The starting design is a 119-residue nanobody, and its target is a bacterial plasmid stabilization protein. At the outset the nanobody has no well-defined way of sitting on the target, so none of its modelled contacts can be trusted.

Target sequence: MTIFYEERFEFDISEVVEYISEDSRAKGKKFAREIRQAILKIPAFPYKHRQSIYFKDDTIRDLIYKGYVIAYMIDEESESITILGMIKYKEKW

Starting nanobody: EVQLVESGGGVVQPGGSLRLSCAASGSISDRNVRAWYRQAPGKQRELVALILDDDSTESADSVKGRFTISRVNAKDTVYLQMNSLRPEDTALYYCYMANLYGRVATVYWGQGTLVTVSS

Folding the sequences together gives this model.
Amino acid sequence: MTIFYEERFEFDISEVVEYISEDSRAKGKKFAREIRQAILKIPAFPYKHRQSIYFKDDTIRDLIYKGYVIAYMIDEESESITILGMIKYKEKW
Amino acid sequence: EVQLVESGGGVVQPGGSLRLSCAASGSISDRNVRAWYRQAPGKQRELVALILDDDSTESADSVKGRFTISRVNAKDTVYLQMNSLRPEDTALYYCYMANLYGRVATVYWGQGTLVTVSS
Repeated sequence: MTIFYEERFEFDISEVVEYISEDSRAKGKKFAREIRQAILKIPAFPYKHRQSIYFKDDTIRDLIYKGYVIAYMIDEESESITILGMIKYKEKW
Repeated sequence: EVQLVESGGGVVQPGGSLRLSCAASGSISDRNVRAWYRQAPGKQRELVALILDDDSTESADSVKGRFTISRVNAKDTVYLQMNSLRPEDTALYYCYMANLYGRVATVYWGQGTLVTVSS
């Protein structure tokens, strides 16, 4: 199984980490590690998280962590997961 | 390509210790995650412990204080030190690697090594 990270996601997480780091660099680093850990657990159980409420597509799931939503797409045919983006809960994509 | 080879499984009495090893070979990125998962009979596979490329770690609540994941930086090998073993730790233990190049992480699994904790 392969995980693809979209450029949108890389931008989104860097913005959130920078925001948190204004309060504490250590907290920003910890948050980045926690997000990375959560994403890397997805391949063991790809459908564990709820269907996305933002993308109305059965193959897109929402991983929720500390008030943020990470949307990812499952492609069973290619055995891949694509990390689409990250937003604060209830914000618009 | 990456291959993962586990070793160190076996039979041990409750309260005993084991050390599992997972050697990785092939094209290994500086940005990788190594982990141990386990699957007990009739149960779903679960995360036991993970270690990031900066050596930060996380463990499942059920094993915290008893199991320690570690890495030897120059050898592409991770270890799982299992202390105070209990019958419920009996499972097939799999090593796991997510190998990141750019914006693509490829996931690899080992074949598993059996740990049996019984009197």

Residues are numbered sequentially along each chain, without an antibody numbering scheme. All structures and binding effects here come from calculation and would need testing in the laboratory. Each variant carries one swap in the nanobody and is compared with the working design, the best one so far.

What happens if we change Arg31 to Ala, in CDR1? The variant is predicted to bind worse. The swap removes a long, positively charged side chain, but the nanobody's placement is uncertain with either residue, so contacts cannot tell us why. Arg31 stays.

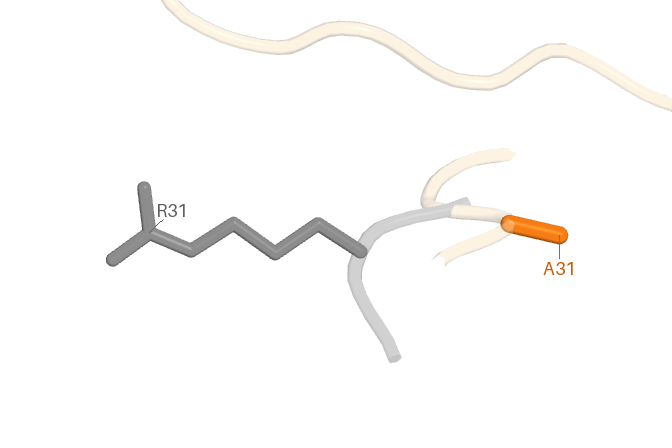
Arg31 to Ala, with the old binder laid onto the new pose and no target residue near enough to draw; close-ups show the old side chain in gray, the new one in orange and target residues in blue. In every panel, a dashed line is a polar contact in that particular model; the description keeps to bonds found in a majority of the models.

How about Ala105 to Gly, in CDR3? The calculation disfavors it. Again, neither design settles into a dependable position. Glycine lets a backbone move more freely, which could be costly in a binding loop, though that is only an inference.

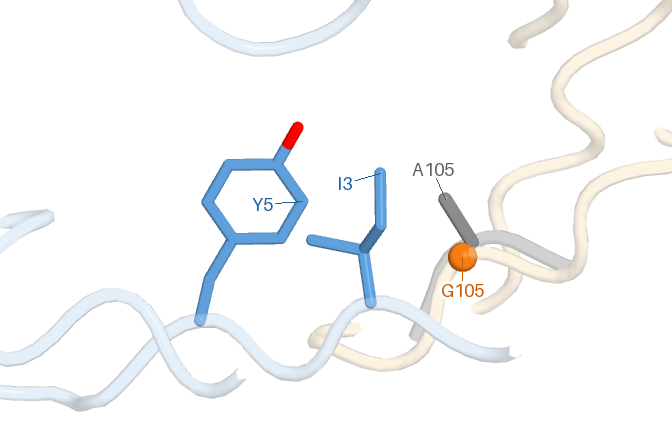
Ala105 to Gly, with target residues Ile3 and Tyr5.

Suppose we change Asp55 to Gly, in CDR2? This is predicted to boost binding, and the variant becomes the working design. The nanobody can now be placed on the target, yet Gly55 makes no lasting contact with it. The benefit may be indirect: glycine could ease a turn in the loop, or relieve crowding of negative charge beside the binder's Asp53 and Asp54.

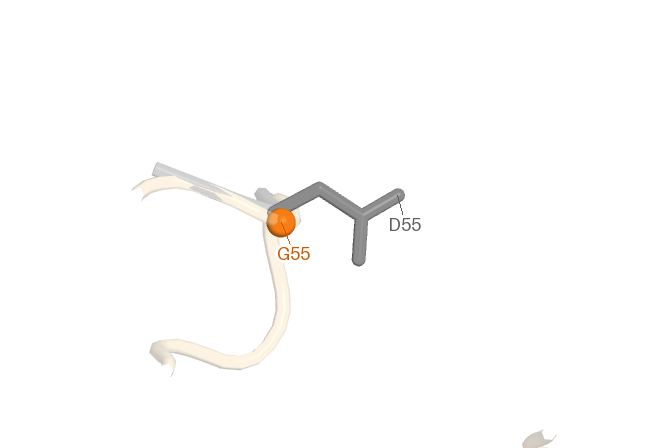
Asp55 to Gly, with no target residue close enough to be shown.

What does Arg103 to Gly do, in CDR3? The variant is predicted to bind far worse. In the working design, Arg103 pairs its backbone with that of the target's Tyr5 and makes a further hydrogen bond to the same backbone. It also rests against the target's Tyr5, Glu7 and Glu10, forming a salt bridge with Glu7. Glycine offers neither the reach nor the charge for this acidic patch, and the modelled complex loses its definition.

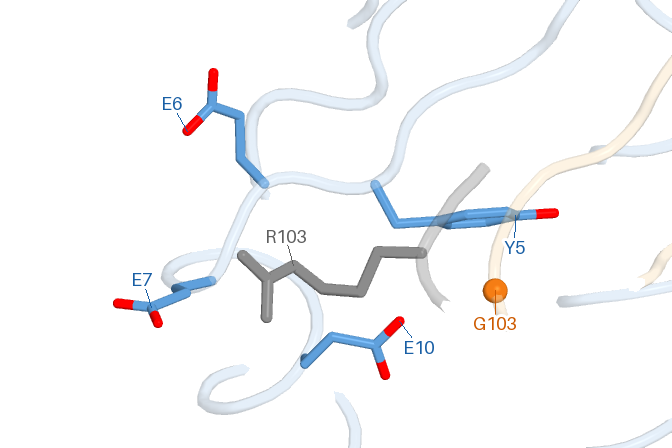
Arg103 to Gly, beside the target's Tyr5, Glu6, Glu7 and Glu10.

And Arg103 to Tyr? The calculation strongly disfavors it, and no reliable placement remains. Tyrosine is large and can donate a hydrogen bond, but it cannot form the salt bridge with the target's Glu7. Bulk alone seems insufficient here.

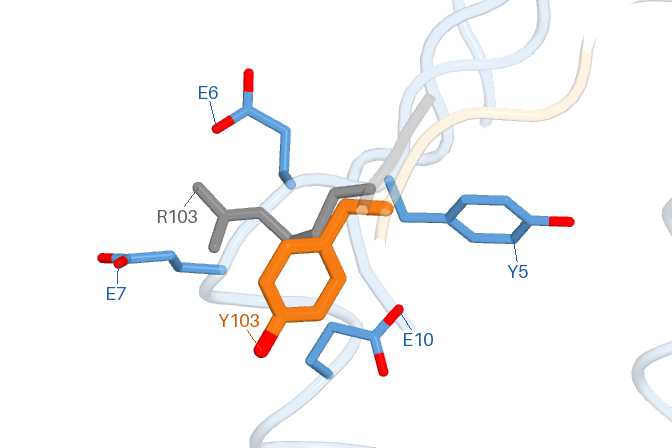
Arg103 to Tyr, beside the target's Tyr5, Glu6, Glu7 and Glu10.

Where does Arg103 to Asp take us? It is predicted to diminish binding sharply, leaving the nanobody's position unresolved. A short, negative side chain replaces the long, positive one that reached the target's Glu7 and Glu10. Repulsion may contribute, although the uncharged replacements show that losing arginine is costly even without it.

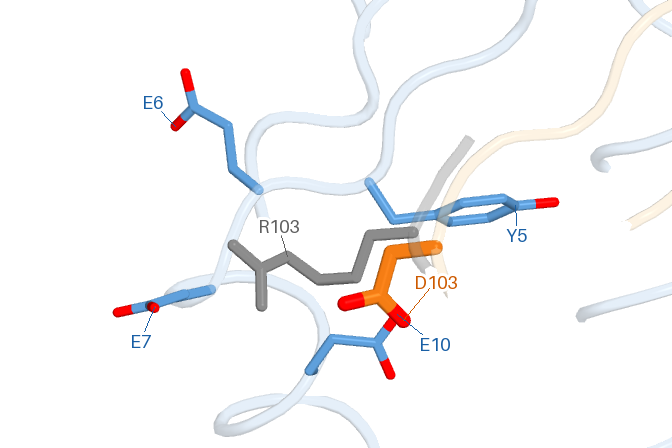
Arg103 to Asp, beside the target's Tyr5, Glu6, Glu7 and Glu10.

What should we expect from Leu50 to Val, in CDR2? Predicted binding is much worse. Leu50 lies against Gln37 on a target helix, and with valine the model no longer settles on an arrangement. Both side chains are hydrophobic, but valine is shorter and branches nearer the backbone, so it may fail to fill the same space.

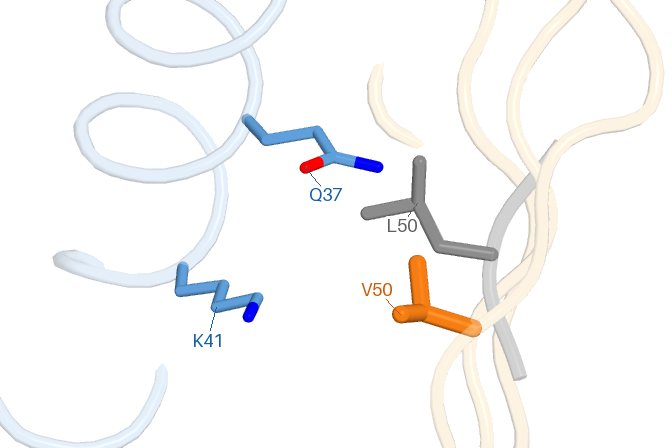
Leu50 to Val, with the target's Gln37 and Lys41.

Now what about Val107 to Ala, in CDR3? The swap is heavily disfavored by the calculation. Val107 makes a backbone hydrogen bond with the target's Met1 and nestles against its Pro43, whereas the alanine variant cannot be placed with confidence. Alanine has the same backbone groups, so the likelier losses are valine's hydrophobic bulk and its preference for an extended strand.

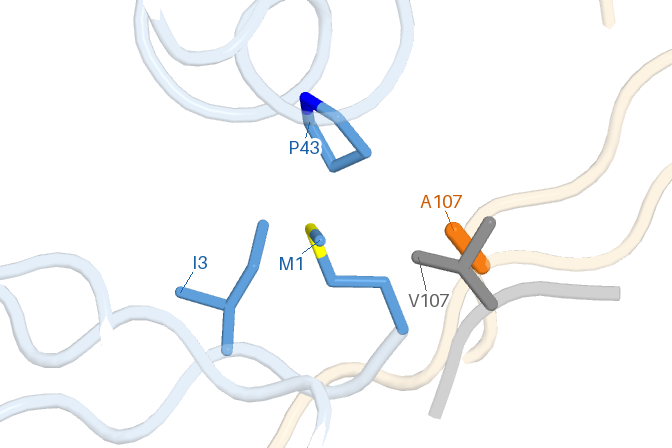
Val107 to Ala, with the target's Met1, Ile3 and Pro43.

How does Tyr96 to Ile fare, at the base of CDR3? This variant is predicted to bind far worse. Tyr96 hydrogen-bonds to the backbone of the target's Leu40. Isoleucine has neither the hydroxyl nor the ring that holds it out, which plausibly explains why the docking becomes uncertain.

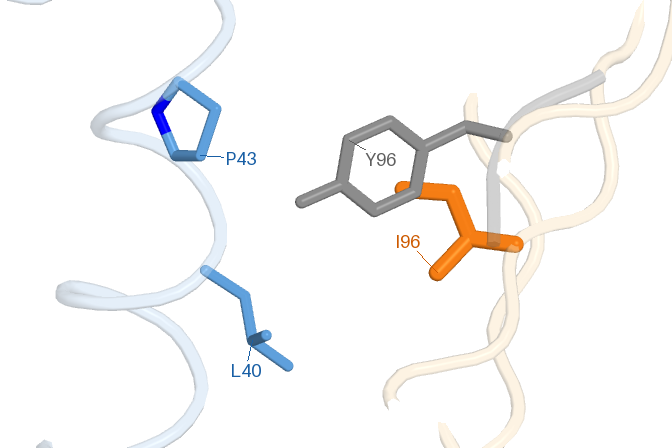
Tyr96 to Ile, with the target's Leu40 and Pro43.

Back in the middle of that loop, what comes of Arg103 to Ile? The calculation disfavors it by a wide margin, and the pose is again unreliable. A hydrophobic side chain cannot reproduce arginine's polar bonds to the target's Tyr5 and Glu7. Tiny, aromatic, acidic and aliphatic replacements all fare badly, suggesting a need for length, positive charge and hydrogen bonding together.

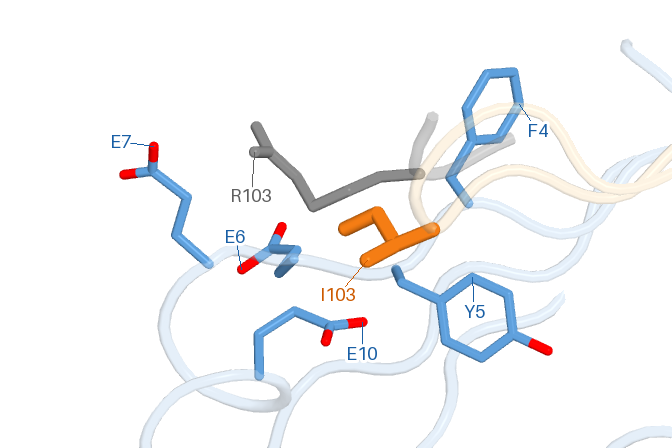
Ile in place of Arg103, with the variant laid onto the earlier design's pose near the target's Phe4, Tyr5, Glu6, Glu7 and Glu10.

What if we change Ser56 to Glu, in CDR2? A large drop in binding is predicted. Ser56 only grazes the target's Arg33 and Gln37, and the glutamate variant has no trustworthy placement. That light contact hardly explains the loss. Although a nearby arginine might seem inviting, glutamate may be too large here, or may add too much charge to an already acidic loop.

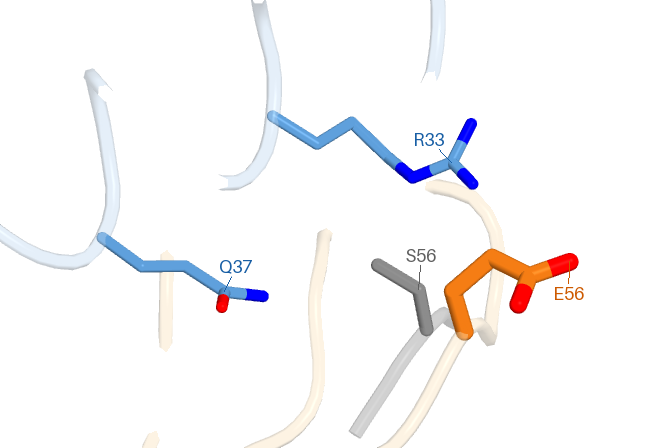
Ser56 to Glu, with the target's Arg33 and Gln37.

And the same amino acid in CDR3, with Thr106 to Glu? The calculation favors this swap, so it joins Gly55 in the working design. Old and new side chains alike just brush the target's Met1 and Thr2. The visible difference is next door, where the binder's Ala105 now presses against the target's Ile3. The loop may be seating itself better along the target's first strand.

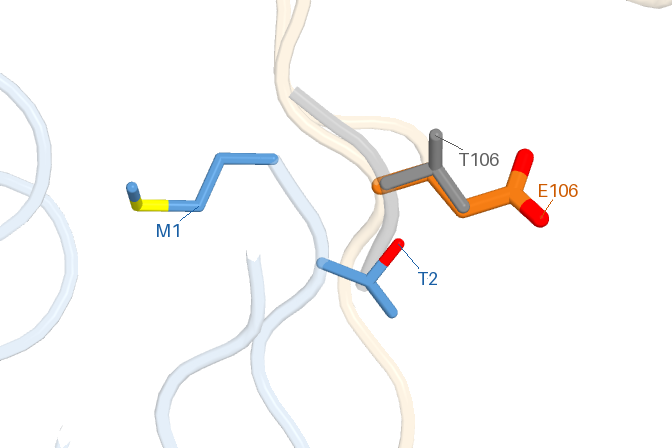
Thr106 to Glu, with the target's Met1 and Thr2.

What is the effect of Asp54 to Glu, in CDR2? Predicted binding is essentially unchanged. Either residue makes only glancing contact with the target's Arg33 and Arg36, so the extra carbon preserves the charge without creating a new interaction. The working design keeps Asp54.

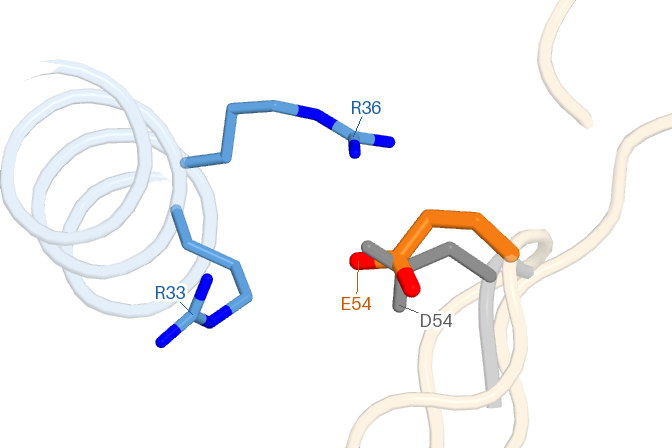
Asp54 to Glu, with the target's Arg33 and Arg36.

How does Ala105 to Gly behave in the current working design? It is predicted to diminish binding greatly. Ala105 here both hydrogen-bonds to the backbone of the target's Ile3 and fits against that residue, while glycine leaves the complex poorly defined. The swap is disfavored in both backgrounds, consistent with a need for some side chain to steady this stretch of loop.

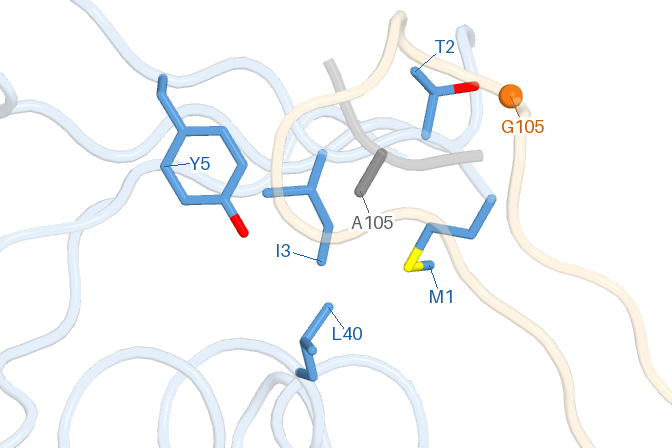
Ala105 to Gly, with the variant laid onto the earlier design's pose near the target's Met1, Thr2, Ile3, Tyr5 and Leu40.

What follows from Asp53 to Trp, in CDR2? The variant is predicted to bind much worse. Asp53 forms a salt bridge with the target's Arg36, and with tryptophan no convincing pose emerges. The swap removes a charge and adds a bulky ring at once, and either could be responsible.

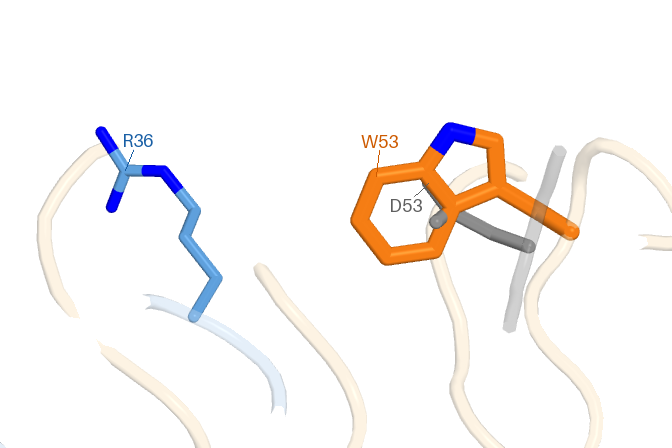
Asp53 to Trp, with the target's Arg36.

How about Val104 to Ser, in CDR3? The calculation sees little difference, and Val104 stays. Serine sits against the target's Phe4 as valine does. Elsewhere, the binder's Asp53 loses its salt bridge with the target's Arg36, and Arg103 stops resting on the target's Tyr5, but the binder's Arg31 also escapes a like-charge encounter with Arg36. These shifts may offset one another. They also suggest that the lost salt bridge is not the whole explanation for tryptophan at 53.

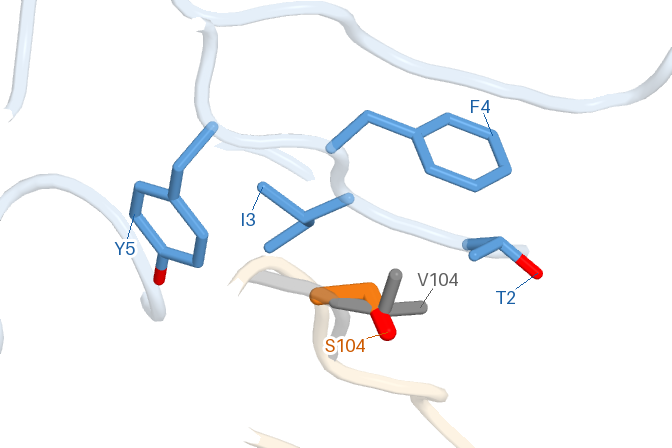
Val104 to Ser, with the target's Thr2, Ile3, Phe4 and Tyr5.

What happens with Val33 to Ala, in CDR1? This swap is predicted to boost binding substantially and is carried forward. Val33 leans on the target's Leu40, whereas alanine only skims Leu40 and Arg36. Around it, the binder's Leu52 gains contact with the target's Arg36, and Leu100 with the target's Tyr5. The binder's Arg31 no longer crowds Arg36, though Ala105 gives up its packing against the target's Ile3. The smaller side chain probably lets its neighbors settle more comfortably.

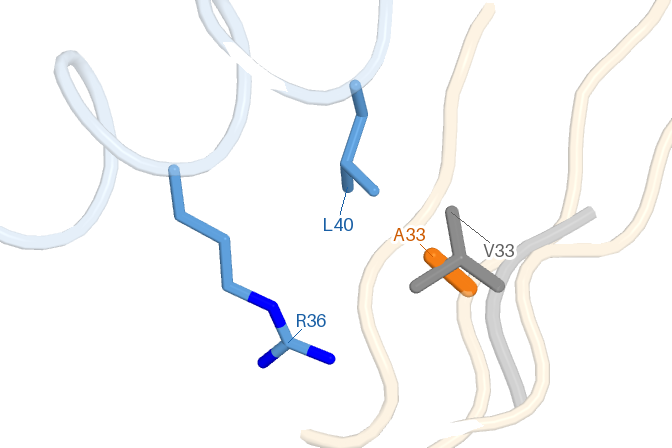
Val33 to Ala, with the target's Arg36 and Leu40.

That variant is the best overall. It combines Asp55 to Gly, Thr106 to Glu and Val33 to Ala, has a confidently modelled interface, and is predicted to bind far better than the starting design.

Final nanobody: EVQLVESGGGVVQPGGSLRLSCAASGSISDRNARAWYRQAPGKQRELVALILDDGSTESADSVKGRFTISRVNAKDTVYLQMNSLRPEDTALYYCYMANLYGRVAEVYWGQGTLVTVSS

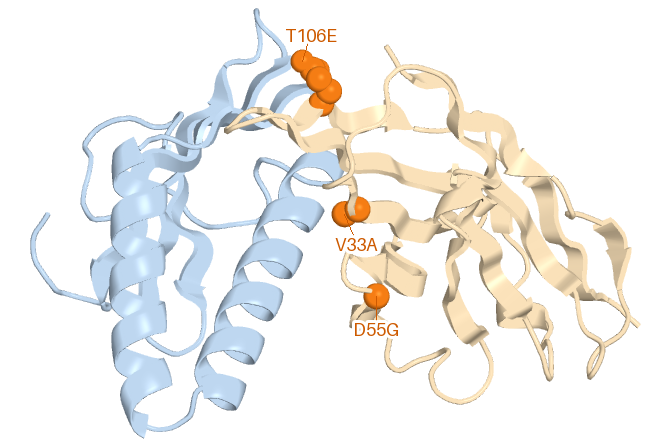
The whole final complex, with the target in pale blue, the binder in pale orange and the side chains that differ from the start as orange spheres.

So what does this target want? The predictions favor a CDR3 that runs along its first strand, with the backbones of the binder's Arg103, Ala105 and Val107 bonded to the target's Tyr5, Ile3 and Met1. They favor arginine at 103 for the acidic patch, alanine over glycine at 105, and valine's bulk at 107, against the target's Ile3 and Pro43. Glu106 suits the target's Thr2, to which it hydrogen-bonds in the final model, while position 104 tolerates valine or serine.

Along the target's helical face, the predictions favor tyrosine at binder position 96 to reach the Leu40 backbone, leucine at 50, and small residues at 33 and 55. In the final model, the binder's Asp53 and Glu58 form salt bridges with the target's Arg36 and Lys41, and Leu52 covers its Arg33, Arg36 and Gln37. Framework residues Tyr37, Gln44, Leu47 and Trp109, untested by swaps, complete the contact around the target's Lys41, Ala44 and Phe45. The calculations argue against replacing Arg103 or Tyr96, trimming Arg31, Leu50, Ala105 or Val107, and putting tryptophan at 53 or glutamate at 56.